The starting design is an 88-residue helical minibinder modelled against a DUF177 domain-containing protein from Campylobacterota.

Target sequence: MKIVFDKIGSTAKPFELEVRGIQMAGILQKSGYHRVLLDANVYGQLELDCDRCGVTYTSPADYALKLTLSDMFSEDKDDLDIIEFLDGVIDLTYILESEINALKESYHYCSKCDDSDEDFEIEY

Starting binder: SPIKERVRELVLRLIEVIKKLMKEFPKGSNEYLFFKDLKKHLEEVAENINIPASEAVETLIRITRDYPDDSEIVRKVIRRAYLIFDQL

Co-folded model of the target and the binder:
């Protein structure tokens, strides 16, 4: 799902999409000079594989996502919630895919394998 | 290409964010080591902006698995790297 940046006006534009069982639903709205607010909820069941035993398991996702989208470089270099689409095309599918991929990299072990971890891994 | 030079600037900006974040963590911490290796990868991407996006992402995935972390700040950095690499 792609939306041309310049077509987003002051009126909130609703959107909804799903990727791999995770839904993102919310609005796009012009929020300033070369800025569009993405204000959405991300929810569903995140499918994961345990890095130790390989068992497939799920973790629920249910959280708010607020991003500022821009078609030019931002002066706020330190704000990780400002995303630049320099070709002027907002790719909502890619935003959700990137969110899912980053979430998956936060999970490594199923509950059984995580309970068996030793503290010595922390010391290295 | 003018677009690839703009993407290179996004990579350089993320490097600067990571340098600031590294100051917030003890040397040898999991977060510090993750940021150090990711910074090195981003520097290599900036030097070779024609790297395929799939190759840049594969290295990102390897780094996240070498230094497992569930913190929000690390997740935001990973997300930002994915979004930049899509534009390669």
């Amino acid at each position: 799902m792609k939306i041309v940046f310049d077509k987003i006006g002051s009126t909130a534009k609703p959107f909804e999409l799903e990727v791999r069982g995770i839904q993102m639903a919310g609005i796009l709205q012009k929020s300033g000079y070369h800025r569009v607010l993405l204000d959405a909820n991300v929810y569903g069941q995140l499918e994961l594989d345990c890095d130790r035993c390989g068992v497939t398991y799920t973790s629920p996702a249910d959280y708010a996502l607020k991003l500022t989208l821009s078609d030019m470089f931002s002066e706020d270099k330190d704000d990780l919630d400002i995303i630049e689409f320099l070709d002027g095309v907002i790719d909502l599918t890619y935003i959700l895919e990137s969110e899912i991929n980053a979430l998956k990299e936060s999970y490594h072990y199923c509950s059984k394998c995580d309970d068996s971890d030793e503290d010595f891994e922390i010391e290295y | 290409s003018p677009i690839k030079e703009r993407v290179r600037e996004l990579v350089l900006r993320l490097i600067e964010v990571i340098k600031k974040l590294m100051k917030e963590f003890p040397k040898g911490s999991n977060e510090y080591l993750f940021f150090k290796d990711l910074k090195k990868h981003l520097e290599e991407v900036a030097e070779n902006i024609n790297i395929p996006a799939s190759e840049a992402v594969e290295t990102l995935i390897r780094i996240t698995r070498d230094y497992p972390d569930d913190s929000e700040i690390v997740r935001k950095v990973i997300r930002r790297a994915y979004l930049i690499f899509d534009q390669l």

The binder sits mainly on its first and fourth helices. Helix 1 runs along the target's Phe73, Leu80 and Leu86. Helix 4 offers basic side chains to the target's Asp81, Glu84 and Glu99, and lies against the target helix that carries Tyr94 and Ala102. All structures and outcomes here are computed predictions, plausible but never measured.

Each round edits the parent sequence, meaning the best design so far. Round 1 is R75K. The binder's Arg75, in helix 4, forms a salt bridge with target Glu99 and rests against Ala102 and Leu103. With this variant, binding is expected to stay level with the parent sequence. Lysine gives up those contacts but hydrogen-bonds to target Ser106, which may help offset the loss. The edit is not kept.

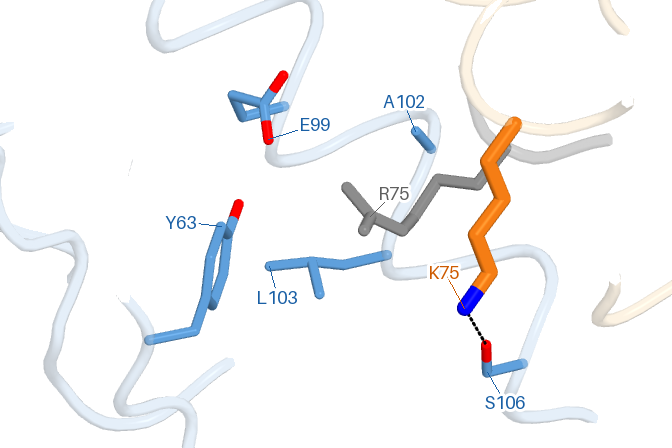
R75K, with the old side chain in gray, the new one in orange, and target residues including Glu99, Ala102, Leu103 and Ser106 in blue. Each close-up shows one of several predicted models, with close polar atoms joined by dashes; the text counts only contacts that most of the models share.

Round 2 tries L83F. The binder's Leu83 nestles among target Ile83, Tyr94, Ile95 and Ser98. If the binder acquires this edit, the complex is predicted to be about as stable as before. Phenylalanine occupies much the same largely hydrophobic patch, and its extra bulk seems to add little. Leucine stays.

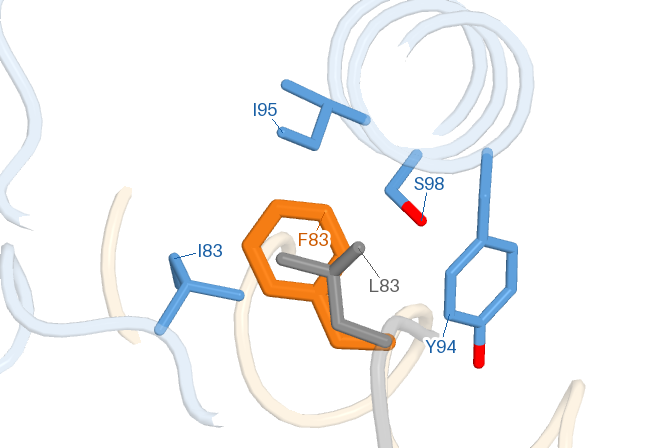
L83F beside target Ile83, Tyr94, Ile95 and Ser98.

Round 3 brings V17W to helix 1, where the binder's valine touches target Leu80. The edit compromises predicted affinity. Tryptophan keeps Leu80 and reaches target Asp78, but the binder's Arg13 loses contact with target Lys77. The large ring may be hard to accommodate beside this loop, and the edit is dropped.

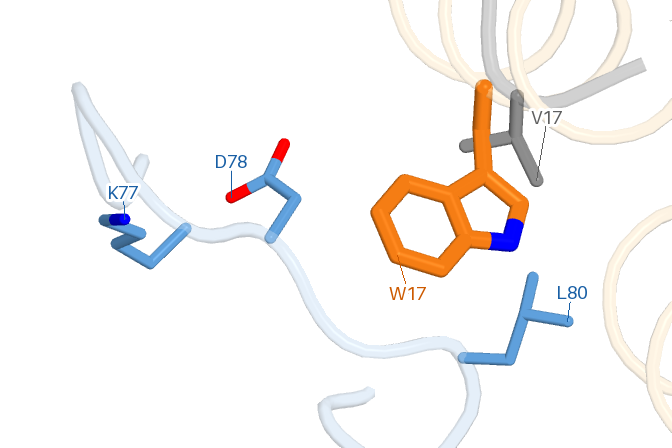
V17W beside target Lys77, Asp78 and Leu80.

Round 4 is G28L, at a binder loop glycine with no lasting contact with the target. With this edit, modelled binding holds steady. Leucine finds no partner either, which probably explains the indifference, and the parent sequence is unchanged.

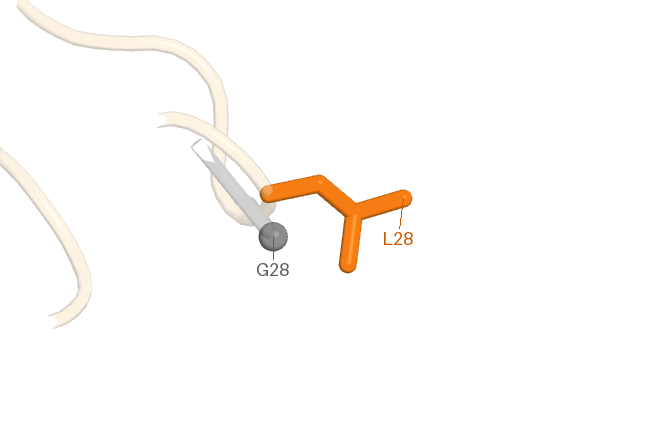
G28L, with no target residue near enough to draw.

Round 5 reverses a charge with R65D. The binder's Arg65, in helix 3, only grazes target Asp51 and Glu105. The variant's predicted engagement with the target remains about the same. Aspartate puts a negative charge near Glu105, but this position may be too peripheral for the repulsion to cost much. Arginine is retained.

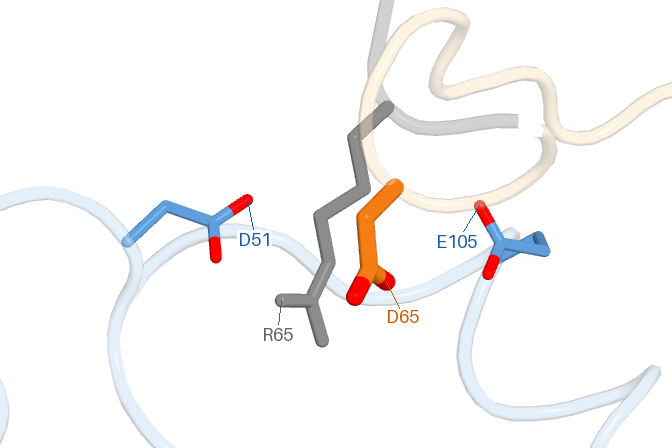
R65D with target Asp51 and Glu105.

Round 6 tests P2R at the start of helix 1, where the binder's proline has no regular target partner. Versus the parent sequence, P2R is predicted to bind about equally well. Arginine also makes no sustained contact, so its charge apparently goes unused. The edit is set aside.

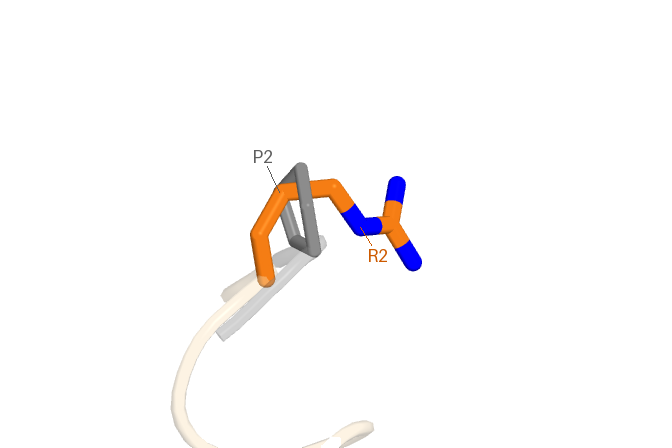
P2R, with no target residue within drawing range.

Round 7 is R80K. The binder's Arg80, in helix 4, leans on target Leu80, hydrogen-bonds to the backbone of Ile82 and forms a salt bridge with Glu84. Once lysine is in place, binding is expected to increase greatly relative to the parent sequence. Lysine makes the same contacts, so these alone don't explain the gain. Elsewhere, the binder's Ile3, Val77 and Arg79 now meet target Leu86, Leu80 and Leu67, respectively, while its Arg75 lets go of target Glu99 and Leu103. Perhaps lysine's smaller charged tip lets the surfaces settle together more comfortably. R80K is carried forward.

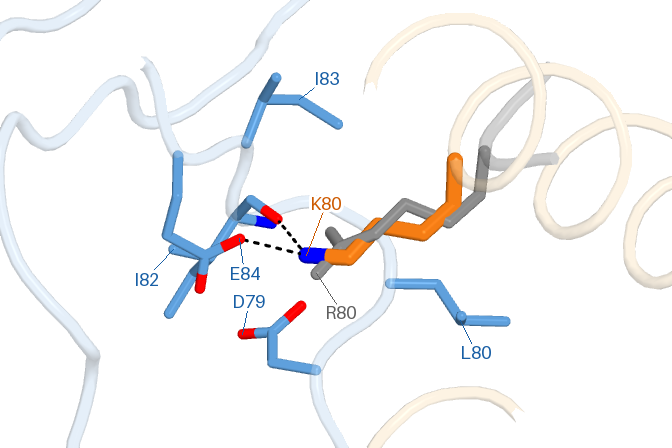
R80K among target Asp79, Leu80, Ile82, Ile83 and Glu84.

Round 8 makes V17L, revisiting the binder valine that touches target Leu80. With leucine there, the modelled complex is about as stable as before. Like tryptophan, leucine reaches both Leu80 and Asp78 on the target. There seems to be room for a modestly larger side chain, but little reward for laying hydrocarbon against an aspartate. Valine stays.

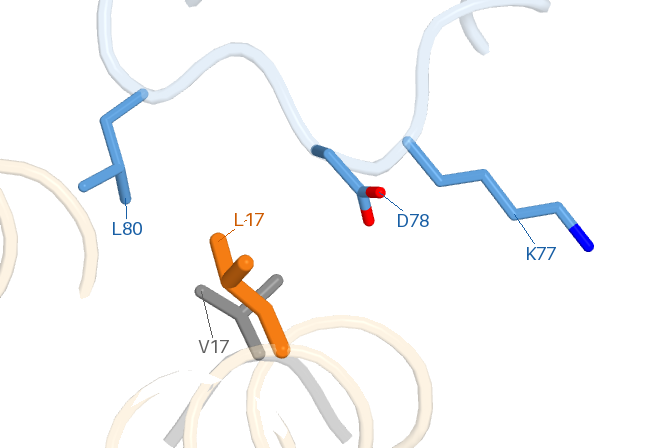
V17L beside target Lys77, Asp78 and Leu80.

Round 9 combines L10H/R75P. The binder's Leu10 lies against target Phe73, Glu84 and Leu86, while its Arg75 now just brushes Ala102, Leu103 and Ser106. The pair severely compromises predicted affinity. The binder can no longer be placed reliably, so its new contacts are unknown. Histidine brings polarity into a greasy patch, and proline, lacking a backbone amide hydrogen, can disrupt a helix. Either or both could be responsible, and neither is kept.

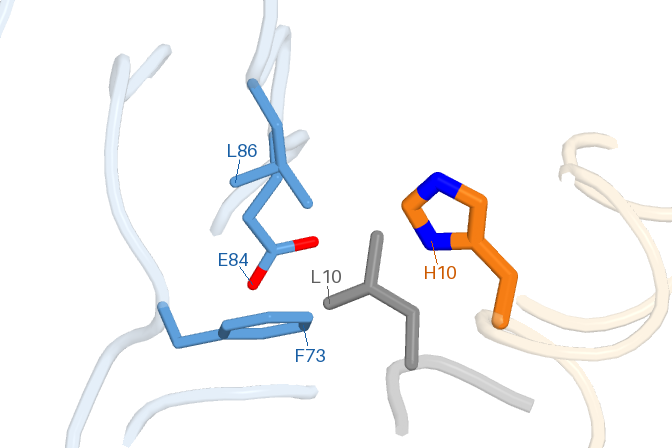
L10H with target Phe73, Glu84 and Leu86.

Round 10 is S71F, at a binder loop serine with no persistent target contact. With this edit, predicted binding weakens sharply. Phenylalanine gains no stable partner, and the binder's Arg79 slips off target Leu67, which hardly accounts for so large a drop. The loop leading into helix 4 may need a small or polar residue to hold its shape. Serine remains.

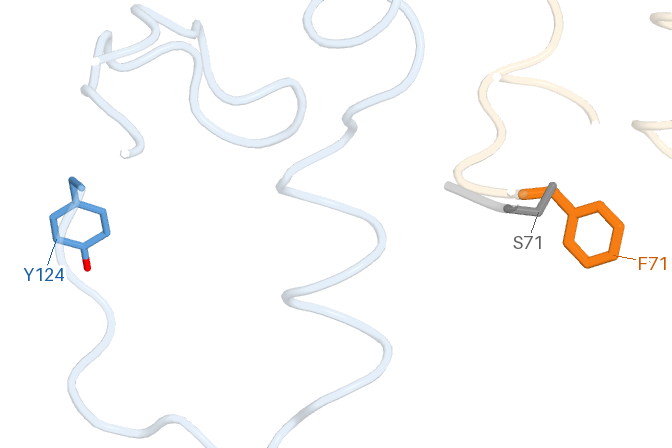
S71F with target Tyr124.

Round 11 pairs R65K/L83F. The binder's Arg65 skims target Glu105, and its Leu83 sits among target Ile83, Tyr94, Ile95 and Ser98. The variant's engagement with the target is predicted to fade dramatically. Lysine makes only glancing contacts and phenylalanine keeps leucine's neighbours, though the binder's Ile3 and Tyr82 lose target Leu86 and Glu97, respectively. The contacts offer no clear cause. L83F was neutral earlier, so its bulk may suit the Lys80 background less well, but R65K was never tried alone. Both are discarded.

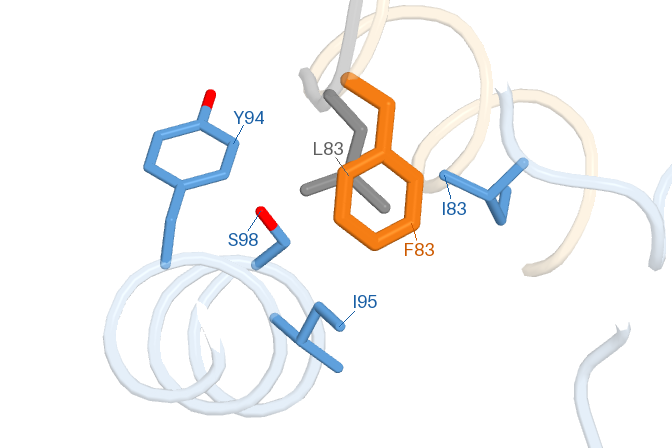
L83F surrounded by target Ile83, Tyr94, Ile95 and Ser98.

Round 12 tries I78F in helix 4, where the binder's isoleucine touches target Ala102. Versus the parent sequence, I78F is predicted to bind better. Phenylalanine covers both Asn101 and Ala102, and the binder's Ile61 now meets target Glu105. Alanine's tiny side chain probably leaves space for a broad ring to lie against the target helix. I78F joins R80K in the parent sequence.

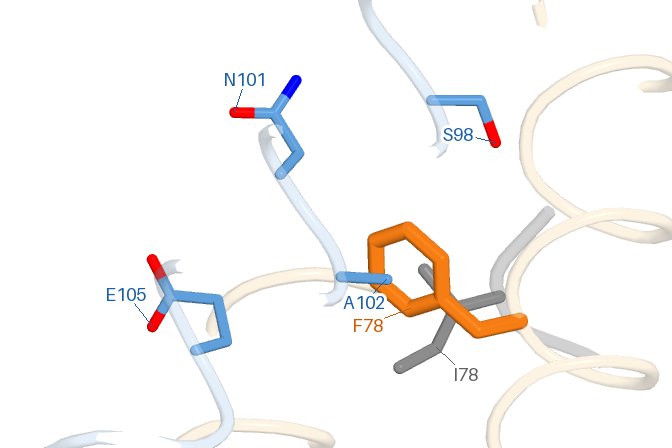
I78F alongside target Ser98, Asn101, Ala102 and Glu105.

Round 13 is F78Q/D86L. The binder's Phe78 covers target Asn101 and Ala102, while its Asp86 rests on target Tyr94, close to the similarly charged Asp91. For this variant, binding is expected to stay level with the parent sequence. Glutamine scarcely reaches Ala102, whereas leucine keeps Tyr94 and removes the charge conflict. A loss at one site may cancel a gain at the other, although neither edit is isolated. The parent sequence stands.

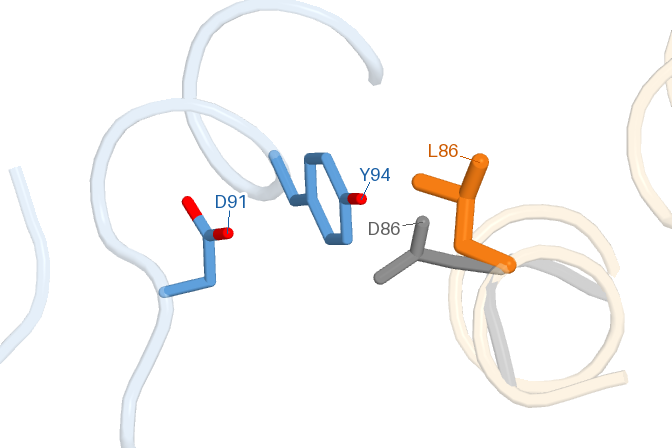
D86L next to target Asp91 and Tyr94.

Round 14 tests I3Y/D86V. The binder's Ile3 touches target Leu86, and its Asp86 still lies on target Tyr94 near Asp91. If the binder takes both edits, the complex is predicted to be more stable. Tyrosine spans target Leu86 and Asp87, while valine holds Tyr94 without a negative charge. Broader packing, reduced repulsion or both could account for the gain. The edits are carried forward together.

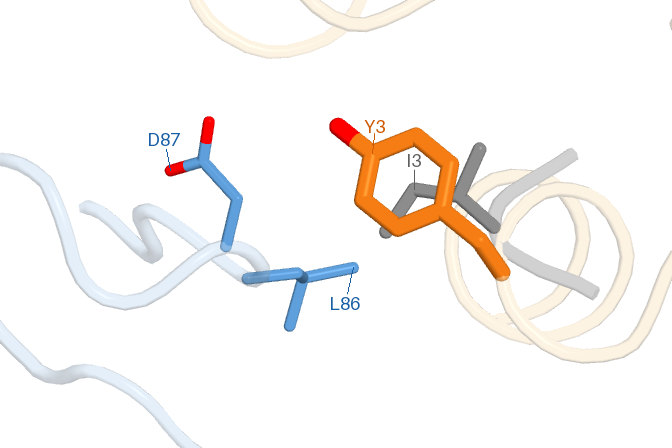
I3Y next to target Leu86 and Asp87.

Round 15 puts L21P into helix 1, where the binder's leucine makes only slight contact with target Leu80. The edit spares predicted affinity. Proline has no lasting target contact, and the binder's Lys20 loses its salt bridge to target Asp78. This end of the helix may contribute little to the interface, which would explain why even proline is tolerated. The edit is not adopted.

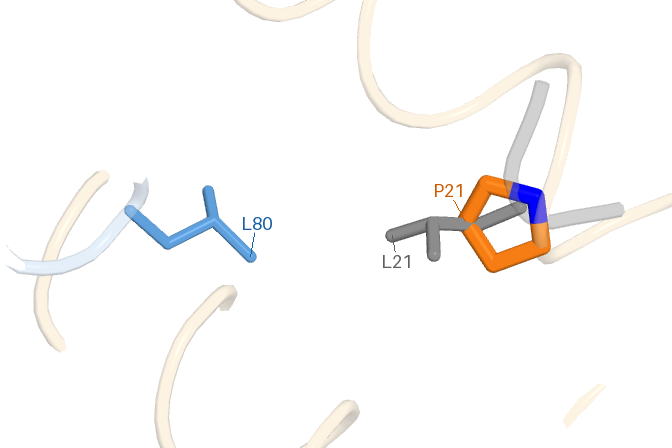
L21P with target Leu80.

Round 16 is R13M/R79Q. The binder's Arg13 lies against target Phe73 and the like-charged Lys77, and hydrogen-bonds to the backbone of Ser74. Its Arg79 touches target Leu67 and Ile83 and forms a salt bridge with Glu99. With these edits, modelled binding weakens. Methionine keeps the packing and removes the repulsion, but loses the hydrogen bond. Glutamine shifts to target Ser98 and Ala102, with a hydrogen bond to Glu99 replacing the salt bridge. Either arginine's combination of reach and polar bonding could be what is missed, and both are retained.

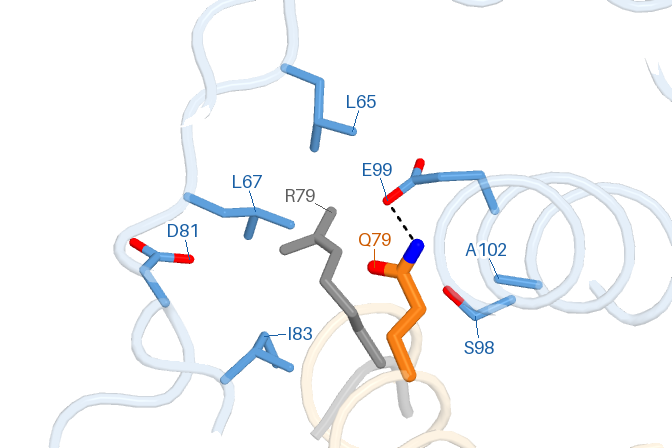
R79Q amid target residues including Leu67, Ile83, Ser98, Glu99 and Ala102.

The best design overall comes from round 14 and carries I3Y/I78F/R80K/D86V. It is predicted to bind far better than the start, with a confidently modelled interface.

Final binder: SPYKERVRELVLRLIEVIKKLMKEFPKGSNEYLFFKDLKKHLEEVAENINIPASEAVETLIRITRDYPDDSEIVRKVFRKAYLIFVQL

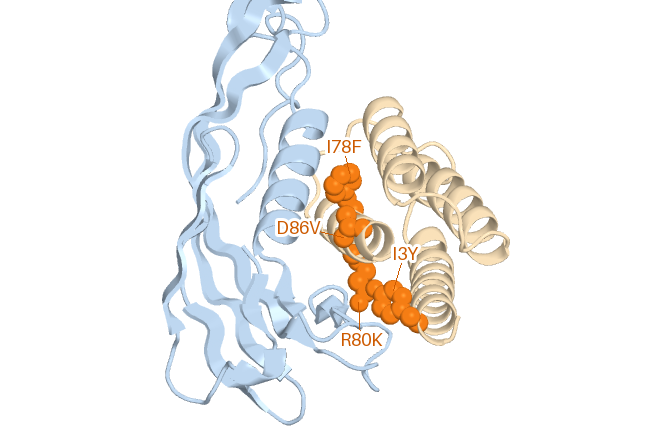
The final complex, with the target in pale blue, the binder in pale orange and the side chains that differ from the start as orange spheres.

The predictions favor a binder whose helix 4 combines well-placed positive charge with close packing. The clearest preference is for lysine over arginine at binder position 80, facing target Glu84 and the Ile82 backbone. Phenylalanine suits position 78, over target Asn101 and Ala102, and leucine is enough at 83 for the patch around target Ile95. With less certainty, since the evidence comes from paired edits, they favor arginine at 79 for target Glu99 and a nonpolar residue at 86 beside target Tyr94 and Asp91.

On helix 1, the favored design covers the target surface around Phe73 and Leu86 with Tyr3, Leu10 and Arg13, each likewise tested only in a pair. Binder position 17 does best with a moderate hydrophobic side chain, valine or leucine, against target Leu80. The predictions argue against tryptophan there, against phenylalanine at binder loop position 71, and against the combinations L10H/R75P, R65K/L83F and R13M/R79Q.